The target is the phycobilisome degradation protein NblA from Cyanobacteriota.

Target sequence: MTSIRDLVQEALAAGHLSVTAEEQLRWLLRSKYSTEDLRAFMDLQLAAMNGLVKQESRELLLYQQESK

Starting minibinder sequence: SDDEDERAIREIERLLDRLEELIDEVEELLEEDEPDDVIERVLDKAFKVAREIAHIKLDLYTEGDPDIDQEIAQHFYGNTQELFRLEDEFEARR

The predicted pose of the binder on its target:
Amino acid sequence: MTSIRDLVQEALAAGHLSVTAEEQLRWLLRSKYSTEDLRAFMDLQLAAMNGLVKQESRELLLYQQESK
Amino acid sequence: SDDEDERAIREIERLLDRLEELIDEVEELLEEDEPDDVIERVLDKAFKVAREIAHIKLDLYTEGDPDIDQEIAQHFYGNTQELFRLEDEFEARR
């Protein structure tokens, strides 16, 4: 399907990174990809650090910890 | 698990140290106007290290301690921004 750049653009526009998108990112980061794709991933990391993108997998992890 | 996180953190820290060494080397090679193929080889090594960090960091980011994750992310972001700057400088000279 898509490139790392595509997944990053969608997450930035939506303000969230779905579990599905994260799994696609994980798979793509294990393959060879361009420095342009690495730049895009770093943009996503910065946005997440600043709270501009919420990560569904992390929200689920926090929910599990609170339920115990 | 905590053991897996500790191993990932140590590996990322080792890779960040390596990345810093490679960044310093690229800076020196550019300053000394070394041949393009020499500089490109070291840049390629630096980007391979950066990509390895990104792969490990995604797993840690999902399950790790947020404070440690933030500290590592800031370090990684700073190093890769410097690496991108050096790549841009190299591209401009050739």

All structures and binding effects described here are predicted, and none has been measured.

Trial 1 mutates the binder from A to L at position 54, L to Y at position 58 and D to P at position 88. Predicted affinity falls below that of the baseline, the best design so far and here the starting sequence. L54 still rests on target F41, while Y58 trades target E22 and L25 for F41 and Q45. P88 gives up a salt bridge to target R39 and may strain helix 3. Binder D59 also loses its salt bridge to target R26.

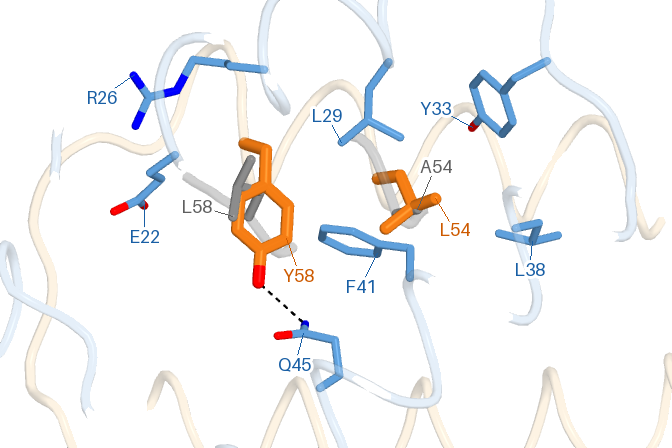
L to Y at position 58 and A to L at position 54 near target R26, L29, F41 and Q45, with old side chains gray, new ones orange and target residues blue. These views use one predicted model apiece and draw its polar contacts as dashes; the text counts only contacts that most of the models share.

Trial 2 combines F to M at position 47, D to E at position 59 and F to P at position 84, and is predicted to weaken binding greatly. The variant cannot be placed reliably on the target. In the baseline, both phenylalanines lie against target L38, so disruption of this nonpolar patch is one plausible cause.

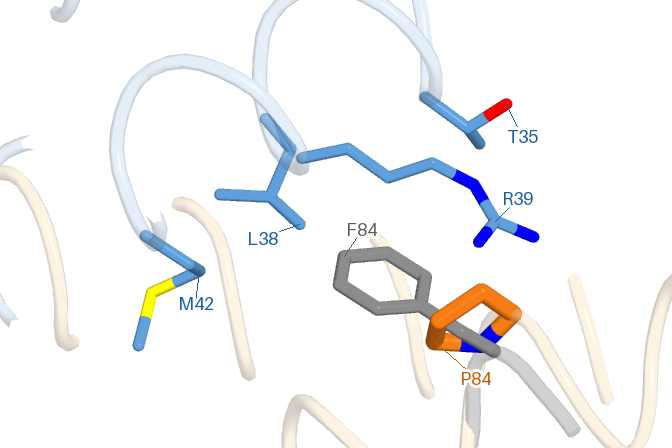
F to P at position 84, overlaid on the earlier pose beside target T35, L38, R39 and M42.

In trial 3, with L to Y at position 58, D to S at position 59 and D to L at position 88, the binder is expected to underperform the baseline. Y58 keeps the leucine's contacts and adds target F41. The salt bridges to target R26 and R39 vanish with the aspartates, suggesting that these arginines prefer acidic partners.

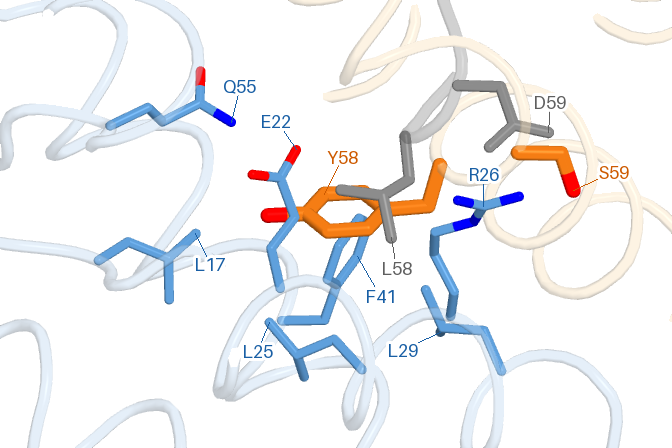
L to Y at position 58 and D to S at position 59, near target E22, R26, L29 and F41.

Carrying A to V at position 73, the modelled complex of trial 4 appears more stable than the baseline. Like alanine, V73 sits against target Q45 and M49, and its larger nonpolar side chain probably fills the space better. Its backbone no longer hydrogen-bonds to Q45, which now pairs with binder K57. The mutation is kept.

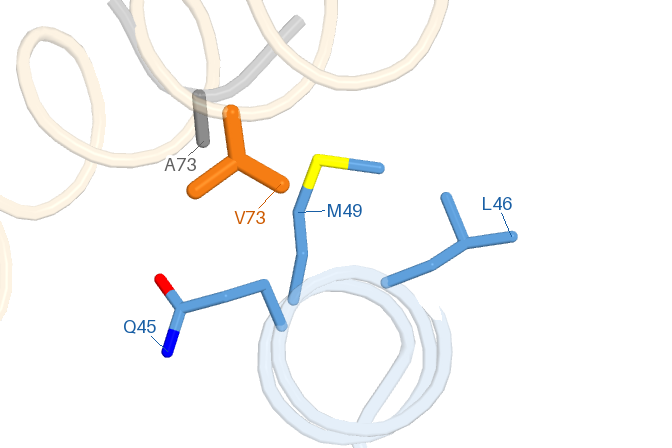
A to V at position 73, beside target Q45, L46 and M49.

With F to H at position 76, the trial 5 binder is predicted to hold the target less firmly. H76 stays against target M42 and hydrogen-bonds to target Q45, but binder K57 loses its own bond to Q45. The exchange apparently does not repay the cost of a more polar ring beside methionine.

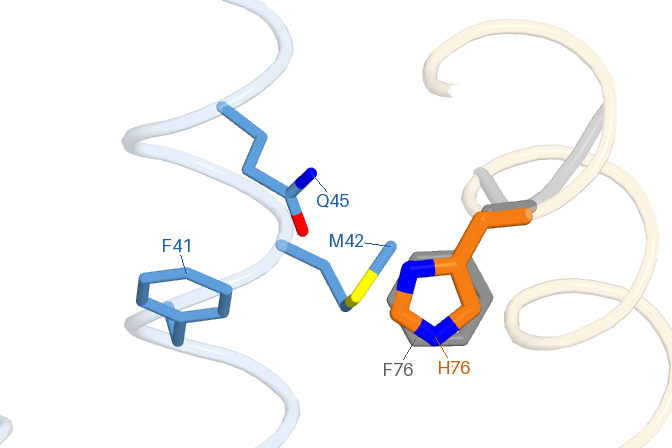
F to H at position 76, with target F41, M42 and Q45.

In trial 6, K to H at position 57 and E to Q at position 63 appear to impair modelled binding. H57 preserves the hydrogen bond to target Q45, and loop position 63 only grazes the target in either form. The cost may lie with binder L58, which loses nonpolar contact with target L25 and L29.

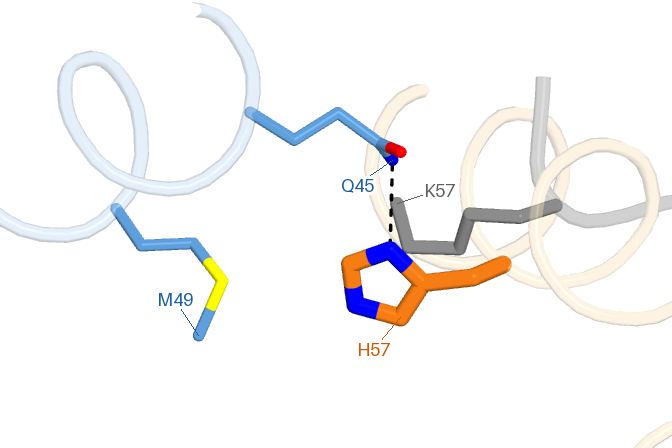
K to H at position 57, near target Q45 and M49.

Trial 7 introduces E to A at position 6, Y to N at position 61 and Q to R at position 70. Computed affinity stands above that of the baseline. Positions 6 and 61 have no persistent target contact just before or after the change, and R70 lies against target M49 as glutamine does. The contacts do not explain the gain. All three mutations are carried forward.

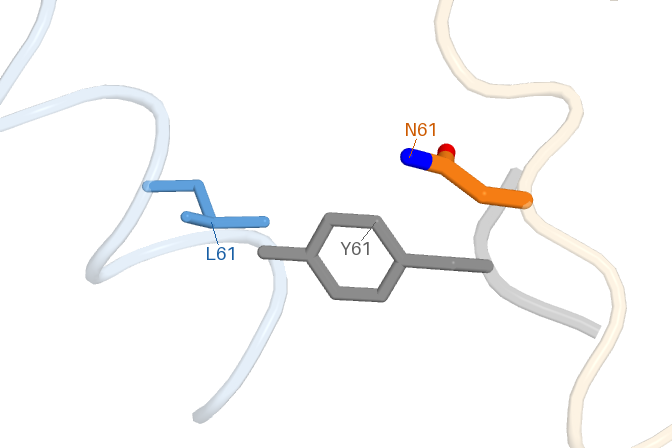
Y to N at position 61, with target L61.

Trial 8, comprising I to L at position 9, K to E at position 57 and Y to N at position 77, is predicted to weaken binding sharply. Position 9 stays clear of the target, and E57 still hydrogen-bonds to target Q45. N77 keeps contact with target M42 and L46 and adds a hydrogen bond to the M42 backbone, but a small amide probably covers these nonpolar residues less well than a ring.

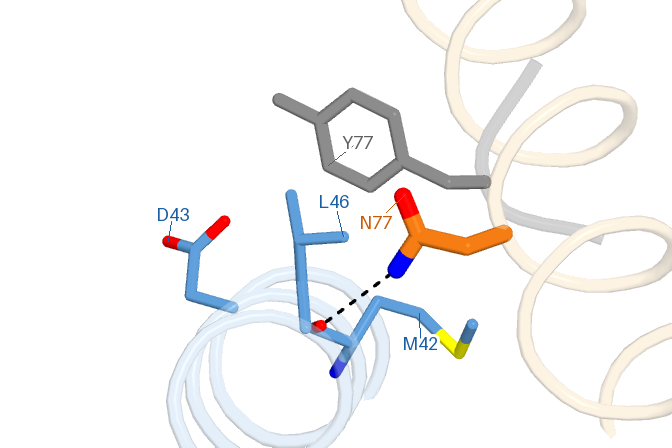
Y to N at position 77, beside target M42, D43 and L46.

In trial 9, with F to Y at position 47, H to A at position 55 and F to V at position 84, the binder is expected to fall far short of the baseline. No dependable bound arrangement emerges. The replaced residues contact target R30, T35, L38 and R39 between them, and this trial alone cannot apportion the loss.

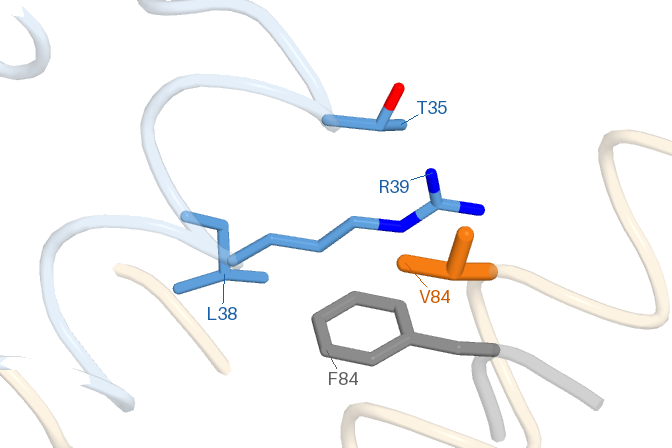
F to V at position 84, near target T35, L38 and R39.

Carrying only F to Y at position 47, the modelled complex of trial 10 appears about as stable as the baseline. Either ring rests on target T35 and L38, and the added hydroxyl finds no partner on the target. The baseline is unchanged.

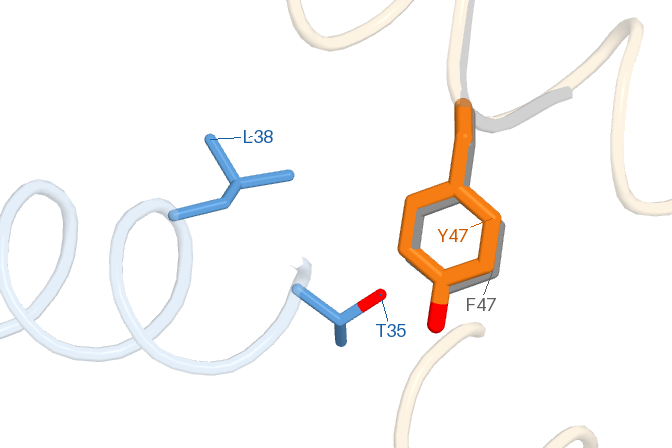
F to Y at position 47, beside target T35 and L38.

With A to F at position 50, V to Y at position 73 and F to K at position 84, the trial 11 binder is predicted to hold the target far less firmly. Its placement is uncertain. The new rings may crowd target L38, Q45 and M49, and K84 would bring a positive charge close to target R39.

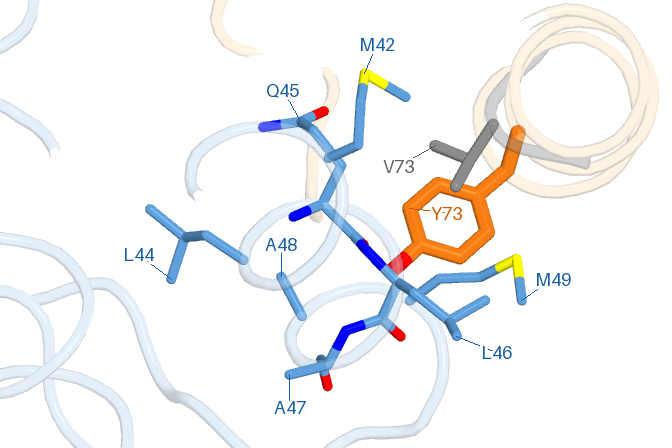
V to Y at position 73, overlaid on the earlier pose near target Q45, L46 and M49.

In trial 12, F to Y at position 47 and H to A at position 55 appear to improve modelled binding, and both enter the baseline. Y47 stays on target T35 and L38, while A55 gives up the histidine's contact with target R30 and only brushes L29. Since Y47 alone is neutral, the gain points to A55, perhaps because histidine fits poorly beside the arginine. Trial 9 differs from this design only by V84, which ties its large loss to that mutation.

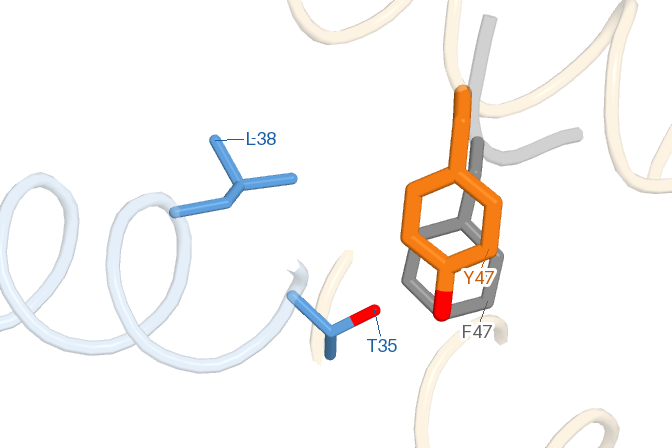
F to Y at position 47, with target T35 and L38.

Trial 13 introduces Q to L at position 74, Y to N at position 77 and F to V at position 84. Predicted affinity stands far below that of the baseline. L74 still meets target M49, but N77 loses target L46 and V84 loses target L38, while binder F76 parts from target M42. The smaller side chains seem to thin the nonpolar face of helix 3.

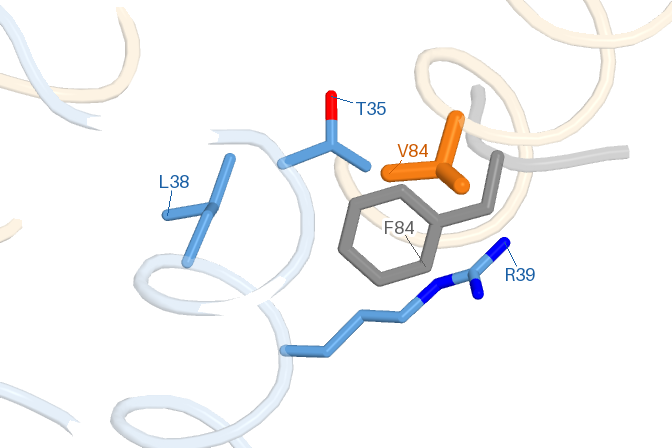
F to V at position 84, beside target T35, L38 and R39.

Trial 14 pairs I to E at position 9 with N to L at position 61, and is predicted to weaken binding. Unlike the loosely engaged asparagine, binder L61 contacts target Q55 and makes a backbone hydrogen bond to target R58, but binder L60 loses its own bond to R58. E9 has no lasting target contact, though replacing isoleucine with a charge could unsettle the binder's fold.

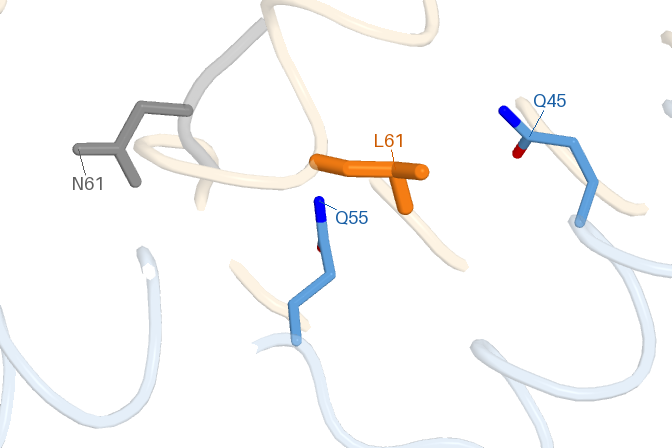
N to L at position 61 near target Q45 and Q55, with the old binder overlaid on the new pose.

In trial 15, with R to Q at position 70, F to L at position 76 and F to V at position 84, the binder is expected to underperform the baseline by a wide margin. The model is too uncertain to show what becomes of the contacts with target M49, M42 and L38. V84, already harmful in trial 9, may account for much of the loss.

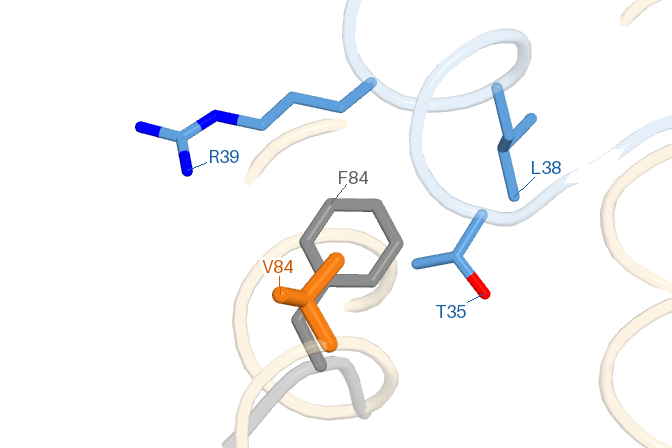
F to V at position 84, with target T35, L38 and R39.

Carrying R to E at position 51, K to Q at position 57 and Q to H at position 74, the modelled complex of trial 16 appears less stable than the baseline. Q57 retains the hydrogen bond to target Q45. E51 keeps target Y33 but loses K32, and H74 nearly leaves target M49. New polar contacts elsewhere, including a salt bridge from binder D69 to target R58, apparently do not make up for the reduced packing.

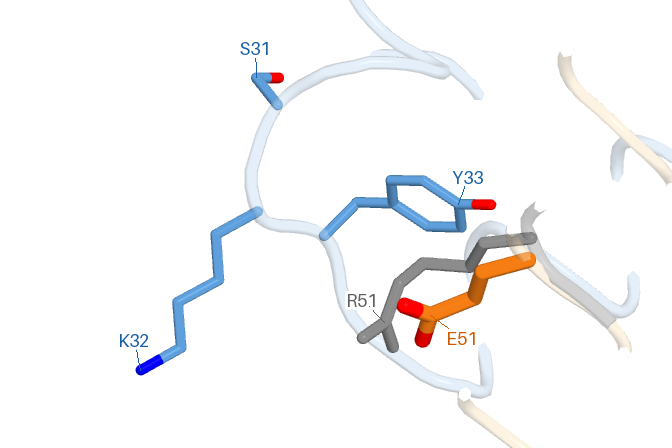
R to E at position 51, near target S31, K32 and Y33.

With R to G at position 51, D to K at position 59 and F to A at position 76, the trial 17 binder is predicted to hold the target much less firmly. G51 replaces packing against target K32 and Y33 with a backbone hydrogen bond to Y33. K59 puts a like charge against target R26 in place of a salt bridge, and A76 no longer reaches target M42. Each could contribute.

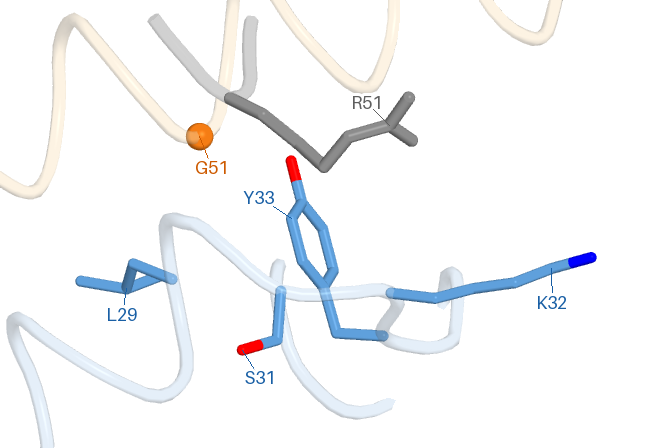
R to G at position 51, with target L29, S31, K32 and Y33.

In trial 18, L to Q at position 60, F to Y at position 84 and E to Q at position 87 appear to impair modelled binding severely. The binder adopts a different orientation, with Y84 now against target A48, M49 and R58. Position 60 loses its backbone hydrogen bond to target R58, and position 87 its hydrogen bond to target T35.

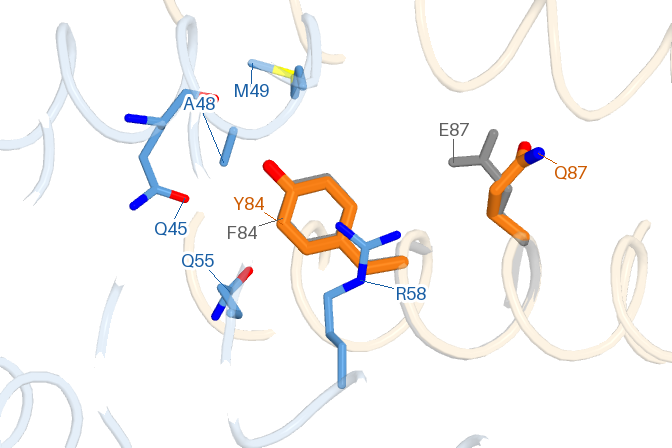
F to Y at position 84 and E to Q at position 87, with target Q45, A48, M49 and R58 and the old binder overlaid on the new pose.

Trial 19 introduces A to V at position 55, N to T at position 61 and F to Y at position 84. Computed affinity stands far below that of the baseline. V55 meets target L29 and R30, and T61 remains peripheral. Y84 hydrogen-bonds to the backbone of target R39 but loses target L38, suggesting that accommodating the hydroxyl draws the ring off its nonpolar partner.

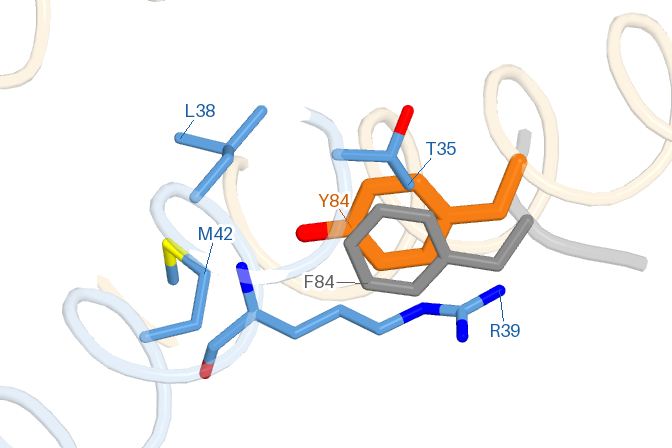
F to Y at position 84, beside target T35, L38, R39 and M42.

The best design is that of trial 12, which is predicted to bind far better than the start. It carries E to A at position 6, F to Y at position 47, H to A at position 55, Y to N at position 61, Q to R at position 70 and A to V at position 73.

Final sequence: SDDEDARAIREIERLLDRLEELIDEVEELLEEDEPDDVIERVLDKAYKVAREIAAIKLDLNTEGDPDIDREIVQHFYGNTQELFRLEDEFEARR

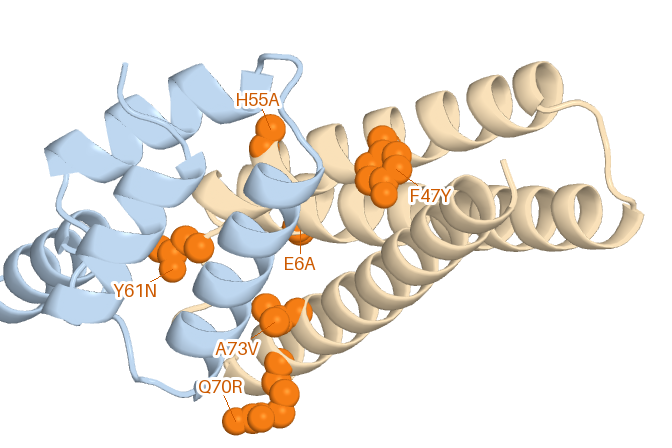
The final complex, with the target pale blue, the binder pale orange and side chains that differ from the start as orange spheres.

The predictions favor a binder whose helices 2 and 3 cover the target's nonpolar surface. The clearest preference is for phenylalanine at position 84, against target T35, L38 and R39. Every variant replacing it fares far worse, although only valine is isolated as a cause. Target M42 and L46 are best served by binder F76 and, less certainly, Y77, while valine suits position 73 better than alanine. On helix 2, position 47 accepts phenylalanine or tyrosine, position 55 favors alanine over histidine, and L58 covers target L25 and L29.

Around this core, on evidence from combined mutations, the predictions favor acidic residues at positions 59 and 88, opposite target R26 and R39, and arginine at position 51, along target K32 and Y33. Binder K57, E87 and the L60 backbone supply hydrogen bonds to target Q45, T35 and R58, respectively. The predictions disfavor proline in helix 3, positive charges facing target R26 or R39, and smaller or more polar replacements for the rings at positions 76, 77 and 84, even when they add a hydrogen bond.